Scientist: The target is an Hcp family type VI secretion system effector from Erwinia: MSTDIFLKIDGVTGESRDARHQGWIQIESFSWGATQPSGMETGSGGGSGKVIYRDLTVNAFIDKATSGLVRYVSNGKHINSVQLSSCKAGGEQLEFFRITLKQVMVTDVIFNGASEQDLFGVTYCFRAAEVSNHYFEQTQEGSRGAEFSSGWNIKENREI

The starting minibinder is: MSHYFLGPGRILYLYDDDTDRFYYFDDGRFYRIRDPREVRRVRRELRRIYRRFPAHPPARLWDQ

Predicted complex (target, then binder):
């Protein structure tokens, strides 16, 4: 099964011509996660520590969005929303996974180029005050099924 | 930390840096890749990606 990964950044336009993701940024790979530093090794406290959400890191090829992200990393202003969408490639383009970040800082724009390369790469990193994720099942018929989600206010350390 | 990437045929893979394990996505689930030949192949693909995008590489990717 083929997959496409798209990134939408409020106020920044990419080059995707995908029918459901026009103007989004096509993503080659990403990393994301959360860790609860909790204490099999600490005998005290009795509970978990504060959760650590890692920055969303995406790898893409340079496109017209890149200069906008350079501006945000330079000025430190917040972006309202950043959304990563993973979809099945092909006619229906069913989304199966979504990450949404709110009140977002661009923490890195890192260029990766060498002579003789066909396209230059870039890495973007995002830190958010609030995250959510959605997983969408497929039915046996290949249509959209049940939705499962969670949300966290990282700044306030509470469930949304 | 989880690293999501596209391999040949745009198959979605997951690398868990904490366990040094690879998974492939199919039919709504991630399945662990246990065949050593396939693990080596997919590791080569991830290494190729991080040679192209060297920022923030998985810590254990180059240990094997």
């Amino acid at each position: 099964m083929s997959t496409d990964i798209f990134l939408k950044i409020d106020g920044v336009t990419g080059e995707s011509r995908d029918a459901r993701h026009q103007g989004w940024i096509q993503i080659e790979s990403f990393s994301w996660g959360a860790t609860q530093p909790s204490g099999m090794e600490t005998g005290s406290g009795g509970g978990s520590g504060k959760v650590i959400y890692r920055d969303l890191t995406v790898n893409a090829f340079i496109d017209k969005a890149t200069s906008g992200l350079v501006r945000y990393v330079s000025n430190g202003k917040h972006i309202n929303s950043v959304q990563l969408s993973s979809c099945k490639a092909g006619g229906e383009q069913l989304e199966f996974f979504r990450i949404t970040l709110k009140q977002v800082m661009v923490t890195d724009v890192i260029f990766n180029g060498a002579s003789e390369q066909d396209l230059f790469g870039v890495t973007y990193c995002f830190r958010a005050a609030e995250v959510s994720n959605h997983y969408f099942e497929q039915t046996q018929e290949g249509s959209r099924g049940a939705e499962f989600s969670s949300g966290w206010n990282i700044k306030e350390n509470r469930e949304i | 930390m989880s690293h999501y990437f596209l391999g040949p045929g745009r198959i979605l893979y997951l690398y868990d840096d904490d366990t040094d394990r690879f998974y492939y996505f199919d039919d709504g689930r991630f399945y662990r890749i246990r065949d050593p030949r396939e693990v080596r192949r997919v590791r080569r693909e991830l290494r190729r990606i991080y040679r192209r995008f060297p920022a923030h590489p998985p810590a254990r990717l180059w240990d094997q």

Colleague: Every structure and outcome here is computed, not measured.

Scientist: Binder Met1 rests against target Ser31 and Arg54, Phe25 against target Phe96, and Phe53 against target Glu28, Asn59, Ala60, Phe61 and Gly121. Does Met1Leu + Phe25Leu + Phe53Ile strengthen or weaken the complex?

Colleague: It is predicted to weaken it greatly, leaving no reliable placement. The smaller replacements may fail to cover the surfaces under the two rings.

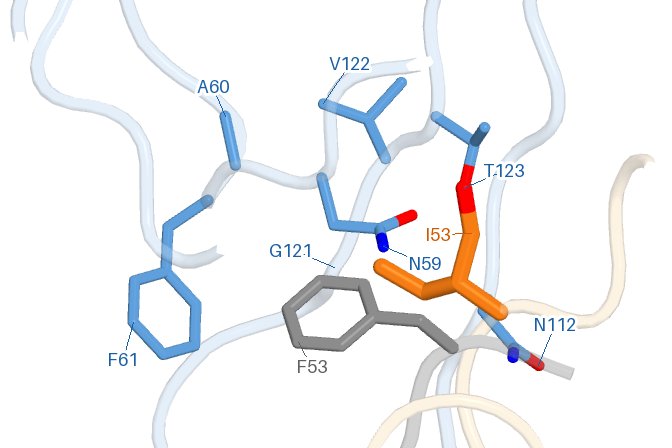
Phe53Ile, old side chain gray and new orange, with target residues including Asn59, Ala60 and Phe61 in blue. Each close-up shows one of several predicted models, with close polar atoms joined by dashes; the text follows the consensus of the predictions, so the two can differ.

Scientist: Binder Ser2 and Tyr4 pair backbones with target Trp32 and Phe30, respectively, and the tyrosine also leans on that phenylalanine. Tyr50 grazes target Asn59. Does Ser2Asn + Tyr4Thr + Tyr50Ile weaken binding?

Colleague: Yes, predicted binding falls sharply, and no dependable complex emerges. Losing the Tyr4 ring may undermine the strand pairing.

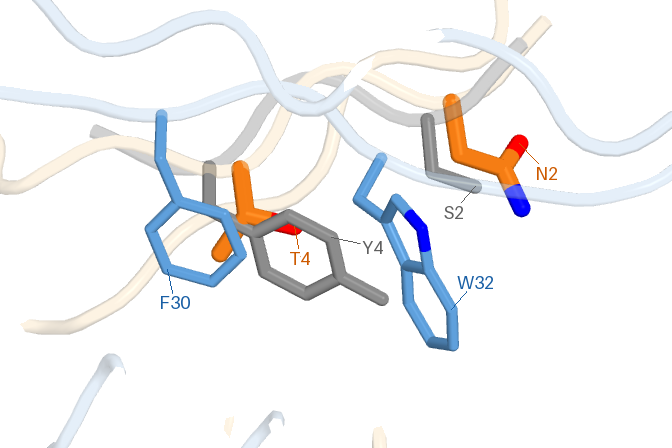
Tyr4Thr and Ser2Asn beside target Phe30 and Trp32.

Scientist: Binder Phe5 skims target Glu28 and Ser29, Leu6 meets target Thr3 and Ile5, and Ile11 meets target Met1. Arg52 contacts target Phe61 and hydrogen-bonds to the target's Leu119 backbone. Is the binder worse after Phe5Gln + Leu6Met + Ile11Leu + Arg52Glu?

Colleague: Yes, it is modelled as far worse, with its position unresolved. The charge reversal at 52 is one possible cause.

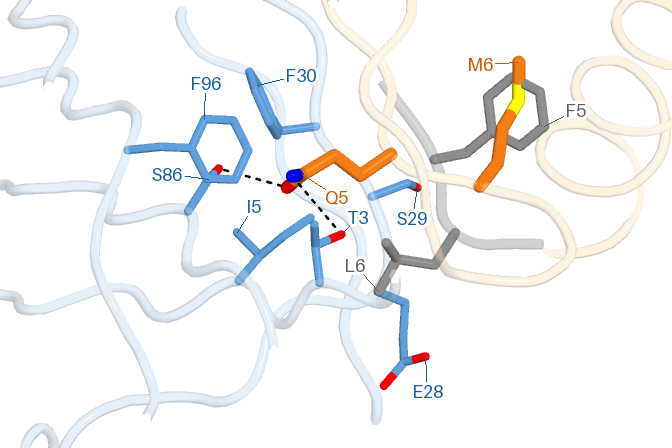
Leu6Met and Phe5Gln near target Thr3, Ile5, Glu28 and Ser29.

Scientist: Leu6Ala + Ile11Gly + Arg52His + Phe53His alters residues touching the target's N-terminus and Phe61 patch. True or false: it makes a weaker binder.

Colleague: True, much weaker in the prediction, with no trustworthy arrangement. Hydrophobic contact probably suffers at both sites, and glycine may loosen the binder's strand.

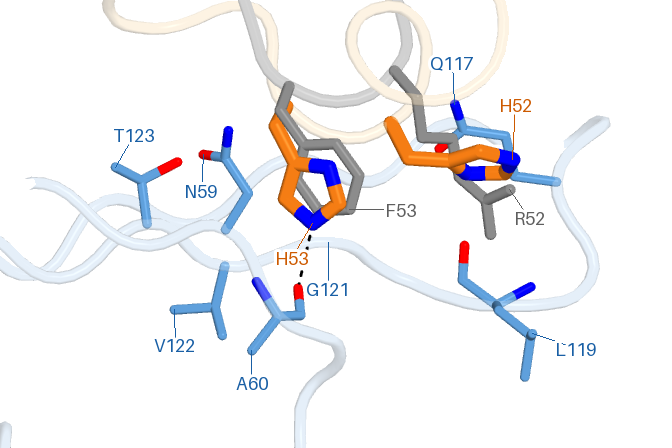
Phe53His and Arg52His near target Asn59, Ala60 and Leu119.

Scientist: Binder Tyr4 lies on target Phe30, Arg52 on target Phe61, and Pro54 on target Asn112. Does Tyr4Trp + Arg52Tyr + Pro54Thr make a weaker binder?

Colleague: Yes, it is computed to be weaker. Trp4 adds target Phe97, Tyr52 reaches target Gln117, and Thr54 hydrogen-bonds to target Asn112. However, the bonds to target Leu119 and Trp32 disappear, as does packing against target Cys125, which may outweigh those gains.

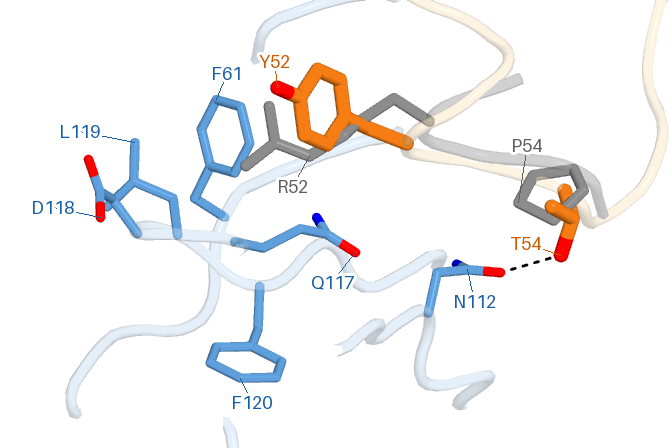
Arg52Tyr and Pro54Thr near target Phe61, Asn112 and Gln117.

Scientist: Binder Ile11 contacts target Met1, while helix residues Ile49 and Tyr50 just brush target Ser29 and Asn59. Does Ile11Thr + Ile49Arg + Tyr50Trp strengthen or weaken the complex?

Colleague: It weakens the modelled complex. Thr11 and Trp50 make only glancing contact, and Arg49 finds no lasting partner. Binder His3 gains a hydrogen bond to target Ser31, but His56 leaves target Cys125. The helix substitutions may unsettle the loop that follows.

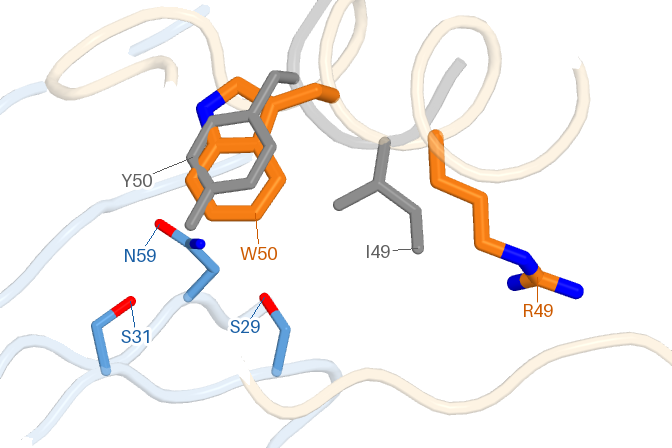
Tyr50Trp and Ile49Arg near target Ser29, Ser31 and Asn59.

Scientist: Binder Arg10 touches target Ser2, pairs backbones with target Thr3 and forms a salt bridge with target Asp4. Binder Leu6 and Ile11 hold the same segment. Does Leu6Trp + Arg10Thr + Ile11Trp weaken binding?

Colleague: Yes, severely in the prediction, which settles on no clear complex. Threonine cannot form the salt bridge, and the tryptophans may crowd that segment.

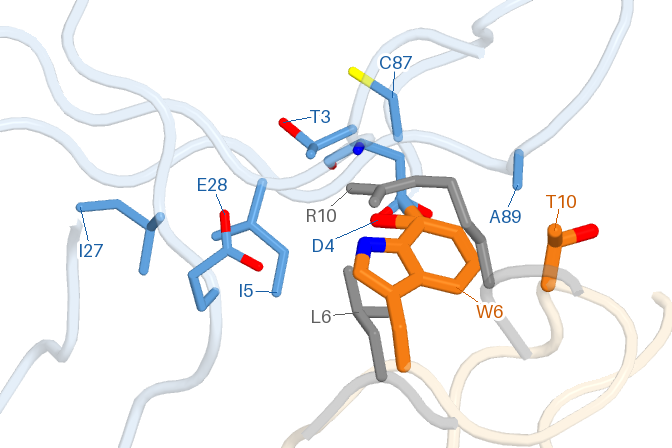
Leu6Trp and Arg10Thr near target Thr3, Asp4 and Ile5.

Scientist: Binder Ser2 pairs with target Trp32, His3 rests on target Ser31, and the backbone of loop residue Gly28 bonds to target Tyr135. Is Ser2Asn + His3Phe + Gly28Phe worse than the baseline, still the starting design?

Colleague: No, it is predicted to bind better and becomes the baseline. Phe28 keeps the backbone bond and adds packing against target Phe96 and Gln138. Phe3 stays on target Ser31, while Asn2 loses its pairing. The added ring at 28 plausibly helps, though its effect isn't isolated.

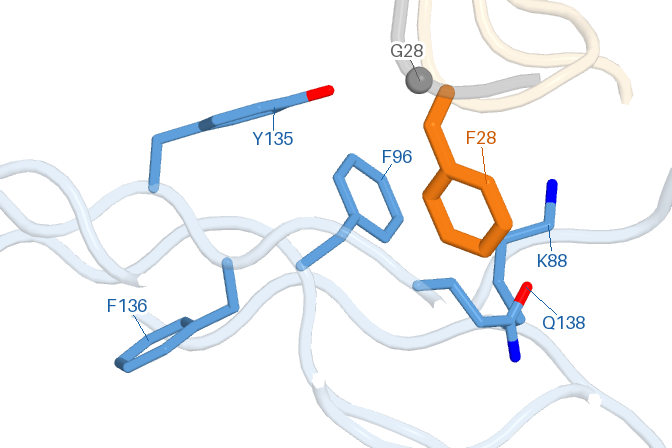
Gly28Phe near target Phe96, Tyr135 and Gln138.

Scientist: Asp26Glu + Phe28Gly + His56Phe removes that ring. Binder Asp26 grazes target Met1, and His56 now touches target Thr57 and hydrogen-bonds to target Asp108. True or false: binding weakens.

Colleague: False; predicted binding barely shifts, so the baseline stays. Glu26 has no stable contact, and Gly28 keeps only its backbone bond. Phe56 spreads across target Asp108, Ile110, Thr123 and Cys125, perhaps offsetting the loss at 28.

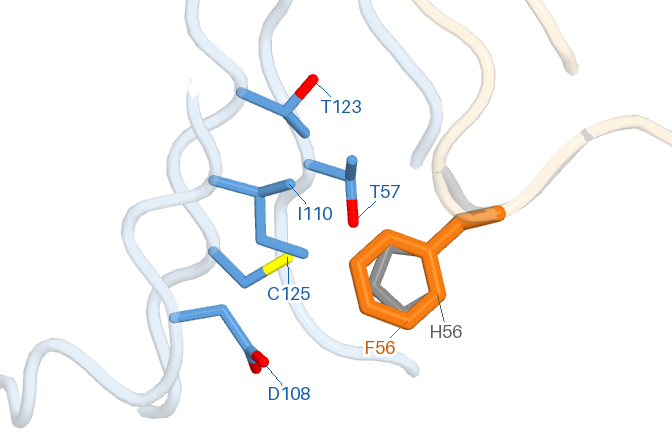
His56Phe near target Asp108, Ile110, Thr123 and Cys125.

Scientist: Binder Asn2 skims target residues 30 to 32, Phe28 covers target Phe96 and Gln138, and Phe53 fills the patch around target Ala60. Does Asn2Leu + Phe28Gln + Phe53Gln make a weaker binder?

Colleague: Yes, a far weaker one is expected. Leu2 still only skims. Gln28 hydrogen-bonds to target Tyr135 but loses the packing. Gln53 bonds to target Thr123 and touches target Asn59 and Asn112, leaving most of the old patch. Polar bonds appear to be poor replacements for these rings.

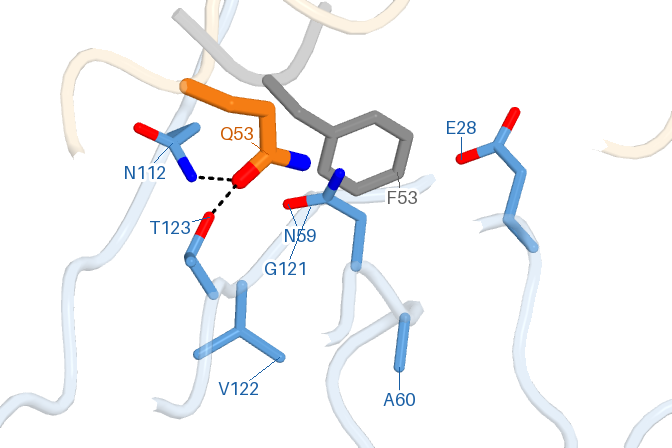
Phe53Gln near target Asn59, Asn112 and Thr123.

Scientist: Binder Arg10 bridges to target Asp4, Leu12 sits against target Thr3 and Phe96, and binder Phe5 and Asp26 make marginal contacts. Does Phe5Ser + Arg10Lys + Leu12Val + Asp26Ser strengthen or weaken the complex?

Colleague: It greatly weakens predicted binding, leaving the placement uncertain. Lysine keeps the charge and valine the hydrophobicity, but both may lack the necessary reach.

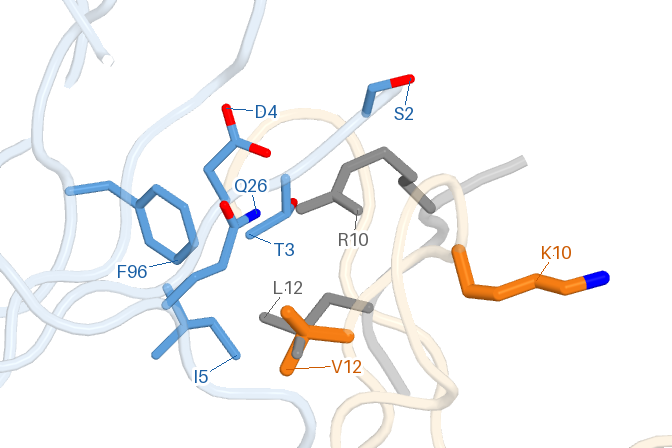
Arg10Lys and Leu12Val, overlaid on the baseline pose, near target Thr3, Asp4 and Phe96.

Scientist: Binder Tyr4 contacts target Phe30, Leu12 target Phe96, and Phe53 the target's Ala60 patch. Does Tyr4Ala + Leu12Tyr + Phe53Ile weaken binding?

Colleague: Yes, computed binding drops steeply, without a credible bound position. Removing the rings at 4 and 53 is again a suspect, and Tyr12 may be too bulky.

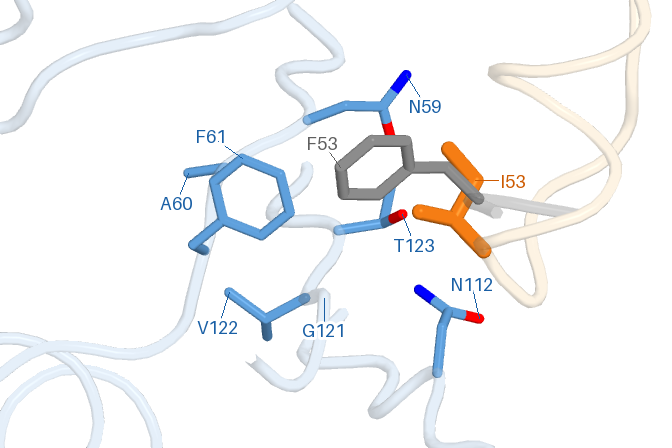
Phe53Ile, overlaid on the baseline pose, near target Asn59, Ala60 and Phe61.

Scientist: Binder Phe3 touches target Ser31, Leu6 target Thr3 and Ile5, and Phe28 target Phe96 and Gln138. Is Phe3Leu + Leu6His + Phe28Tyr worse than the baseline?

Colleague: Yes, far worse as modelled, with no reliable contacts to explain it. Histidine may be too polar for the site at 6, so tyrosine alone cannot be blamed.

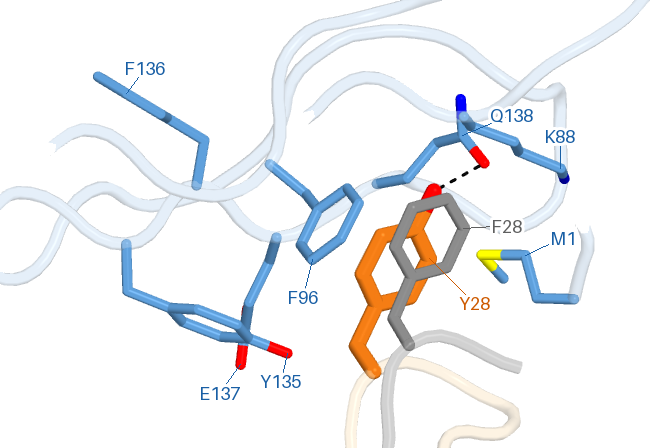
Phe28Tyr near target Lys88, Phe96 and Gln138.

Scientist: Binder Asn2 brushes target Trp32, Tyr50 brushes target Asn59, and Phe28 still lies on target Phe96 and Gln138. True or false: Asn2Ser + Phe28Gly + Tyr50Phe makes a weaker binder.

Colleague: True, it is predicted to be weaker. Ser2 restores pairing with target Trp32, but Gly28 offers only its backbone bond and Phe50 has no persistent contact. This again suggests that the ring at 28 helps.

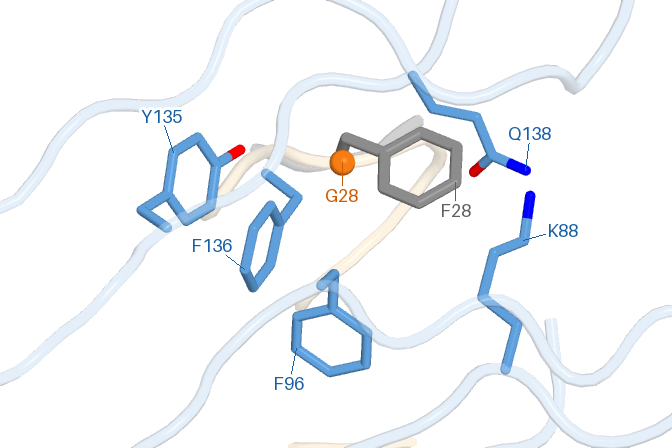
Phe28Gly near target Phe96, Tyr135 and Gln138.

Scientist: Binder Arg29 has no regular partner on the target, Arg52 touches target Phe61 and hydrogen-bonds to target Gln117 and Leu119, and Ala55 sits against target Ile110 and Thr123. Does Arg29Met + Arg52Trp + Ala55Arg make a weaker binder?

Colleague: Yes, it is computed to be much weaker, with no well-defined complex. Tryptophan probably cannot reproduce the bonds of Arg52, and arginine may be too large for the space at 55.

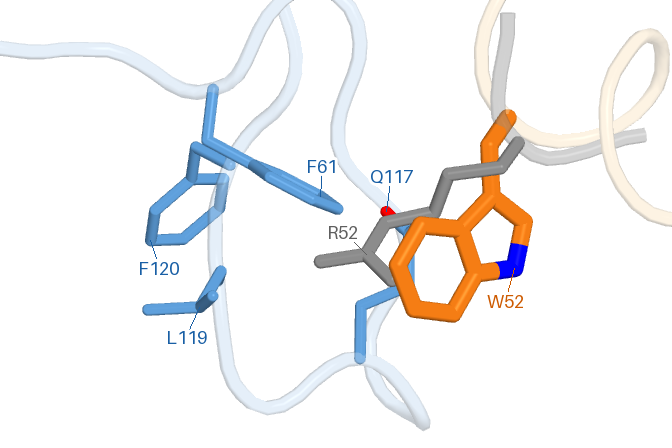
Arg52Trp near target Phe61, Gln117 and Leu119.

Scientist: Binder Ile11 and, faintly, Asp26 touch target Met1, while His56 meets target Thr57 and Asp108. Does Ile11Thr + Asp26Glu + His56Phe strengthen or weaken the complex?

Colleague: It strengthens the predicted complex and becomes the baseline. Thr11 and Glu26 make little or no contact, but Phe56 covers target Asp108, Ile110, Thr123 and Cys125. That partly hydrophobic surface probably suits phenylalanine, and this time binder Phe28 remains.

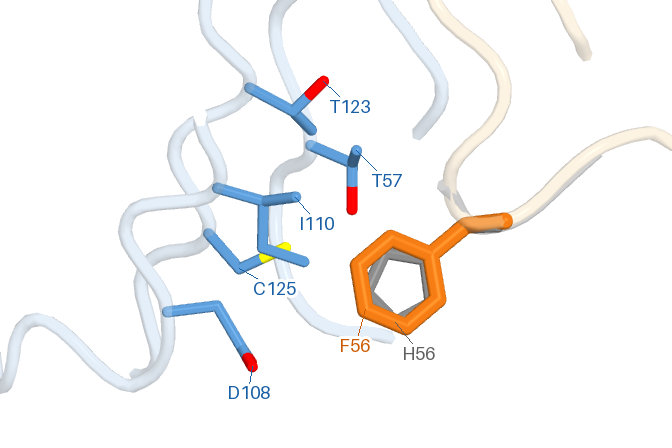
His56Phe near target Asp108, Ile110, Thr123 and Cys125.

Scientist: In this baseline, binder Asn2 pairs backbones with target Trp32, Ile49 grazes target Ser29, and binder Leu14 and Arg21 have no lasting target contact. Does Asn2Ser + Leu14Gln + Arg21Thr + Ile49Val weaken binding?

Colleague: No, predicted binding strengthens, and these substitutions are kept. Ser2 makes the same pairing, Val49 still only grazes, and Gln14 and Thr21 gain no partners. Binder Leu6 even loses target Ile5, and Arg52 loses target Gln117, so the contacts don't explain the gain.

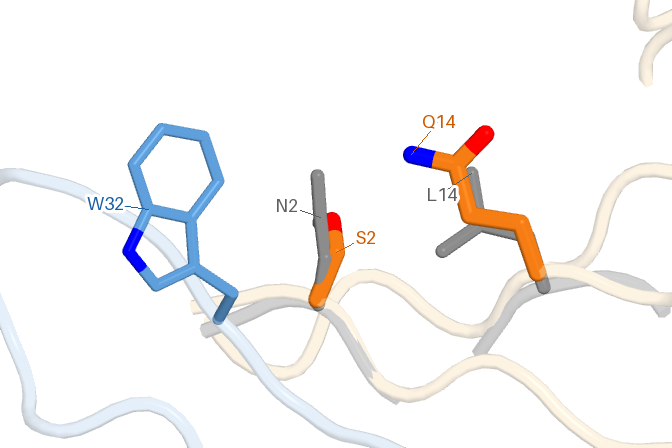
Asn2Ser and Leu14Gln, shown with target Trp32.

Scientist: Which design is best overall?

Colleague: That last variant, predicted to bind far better than the start and with a confidently modelled interface: MSFYFLGPGRTLYQYDDDTDTFYYFEDFRFYRIRDPREVRRVRRELRRVYRRFPAFPPARLWDQ

It carries His3Phe + Ile11Thr + Leu14Gln + Arg21Thr + Asp26Glu + Gly28Phe + Ile49Val + His56Phe, with position 2 back to serine.

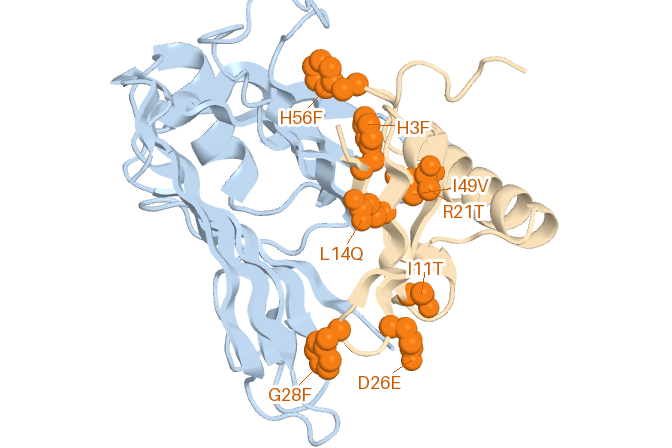
The whole final complex, target pale blue and binder pale orange, with side chains that differ from the start as orange spheres.

Scientist: What does this target want from a binder?

Colleague: The substitutions come in groups, so each preference is an inference. The predictions favor a binder strand pairing with target Phe30 and Trp32, with tyrosine at 4. They favor binder Leu6, Arg10 and Leu12 along the target's N-terminus, with the arginine bridging to target Asp4. Phenylalanines suit binder positions 25 and 28 against target Phe96, 53 on the target's Ala60 patch, and 56 over target Ile110 and Cys125. Nearby, they favor arginine at 52 to bond to the target's Leu119 backbone, and a small residue at 55.

They disfavor smaller or polar replacements for the rings at 4, 28 and 53, the loss of either interface arginine, and bulky side chains at 6, 12 or 55.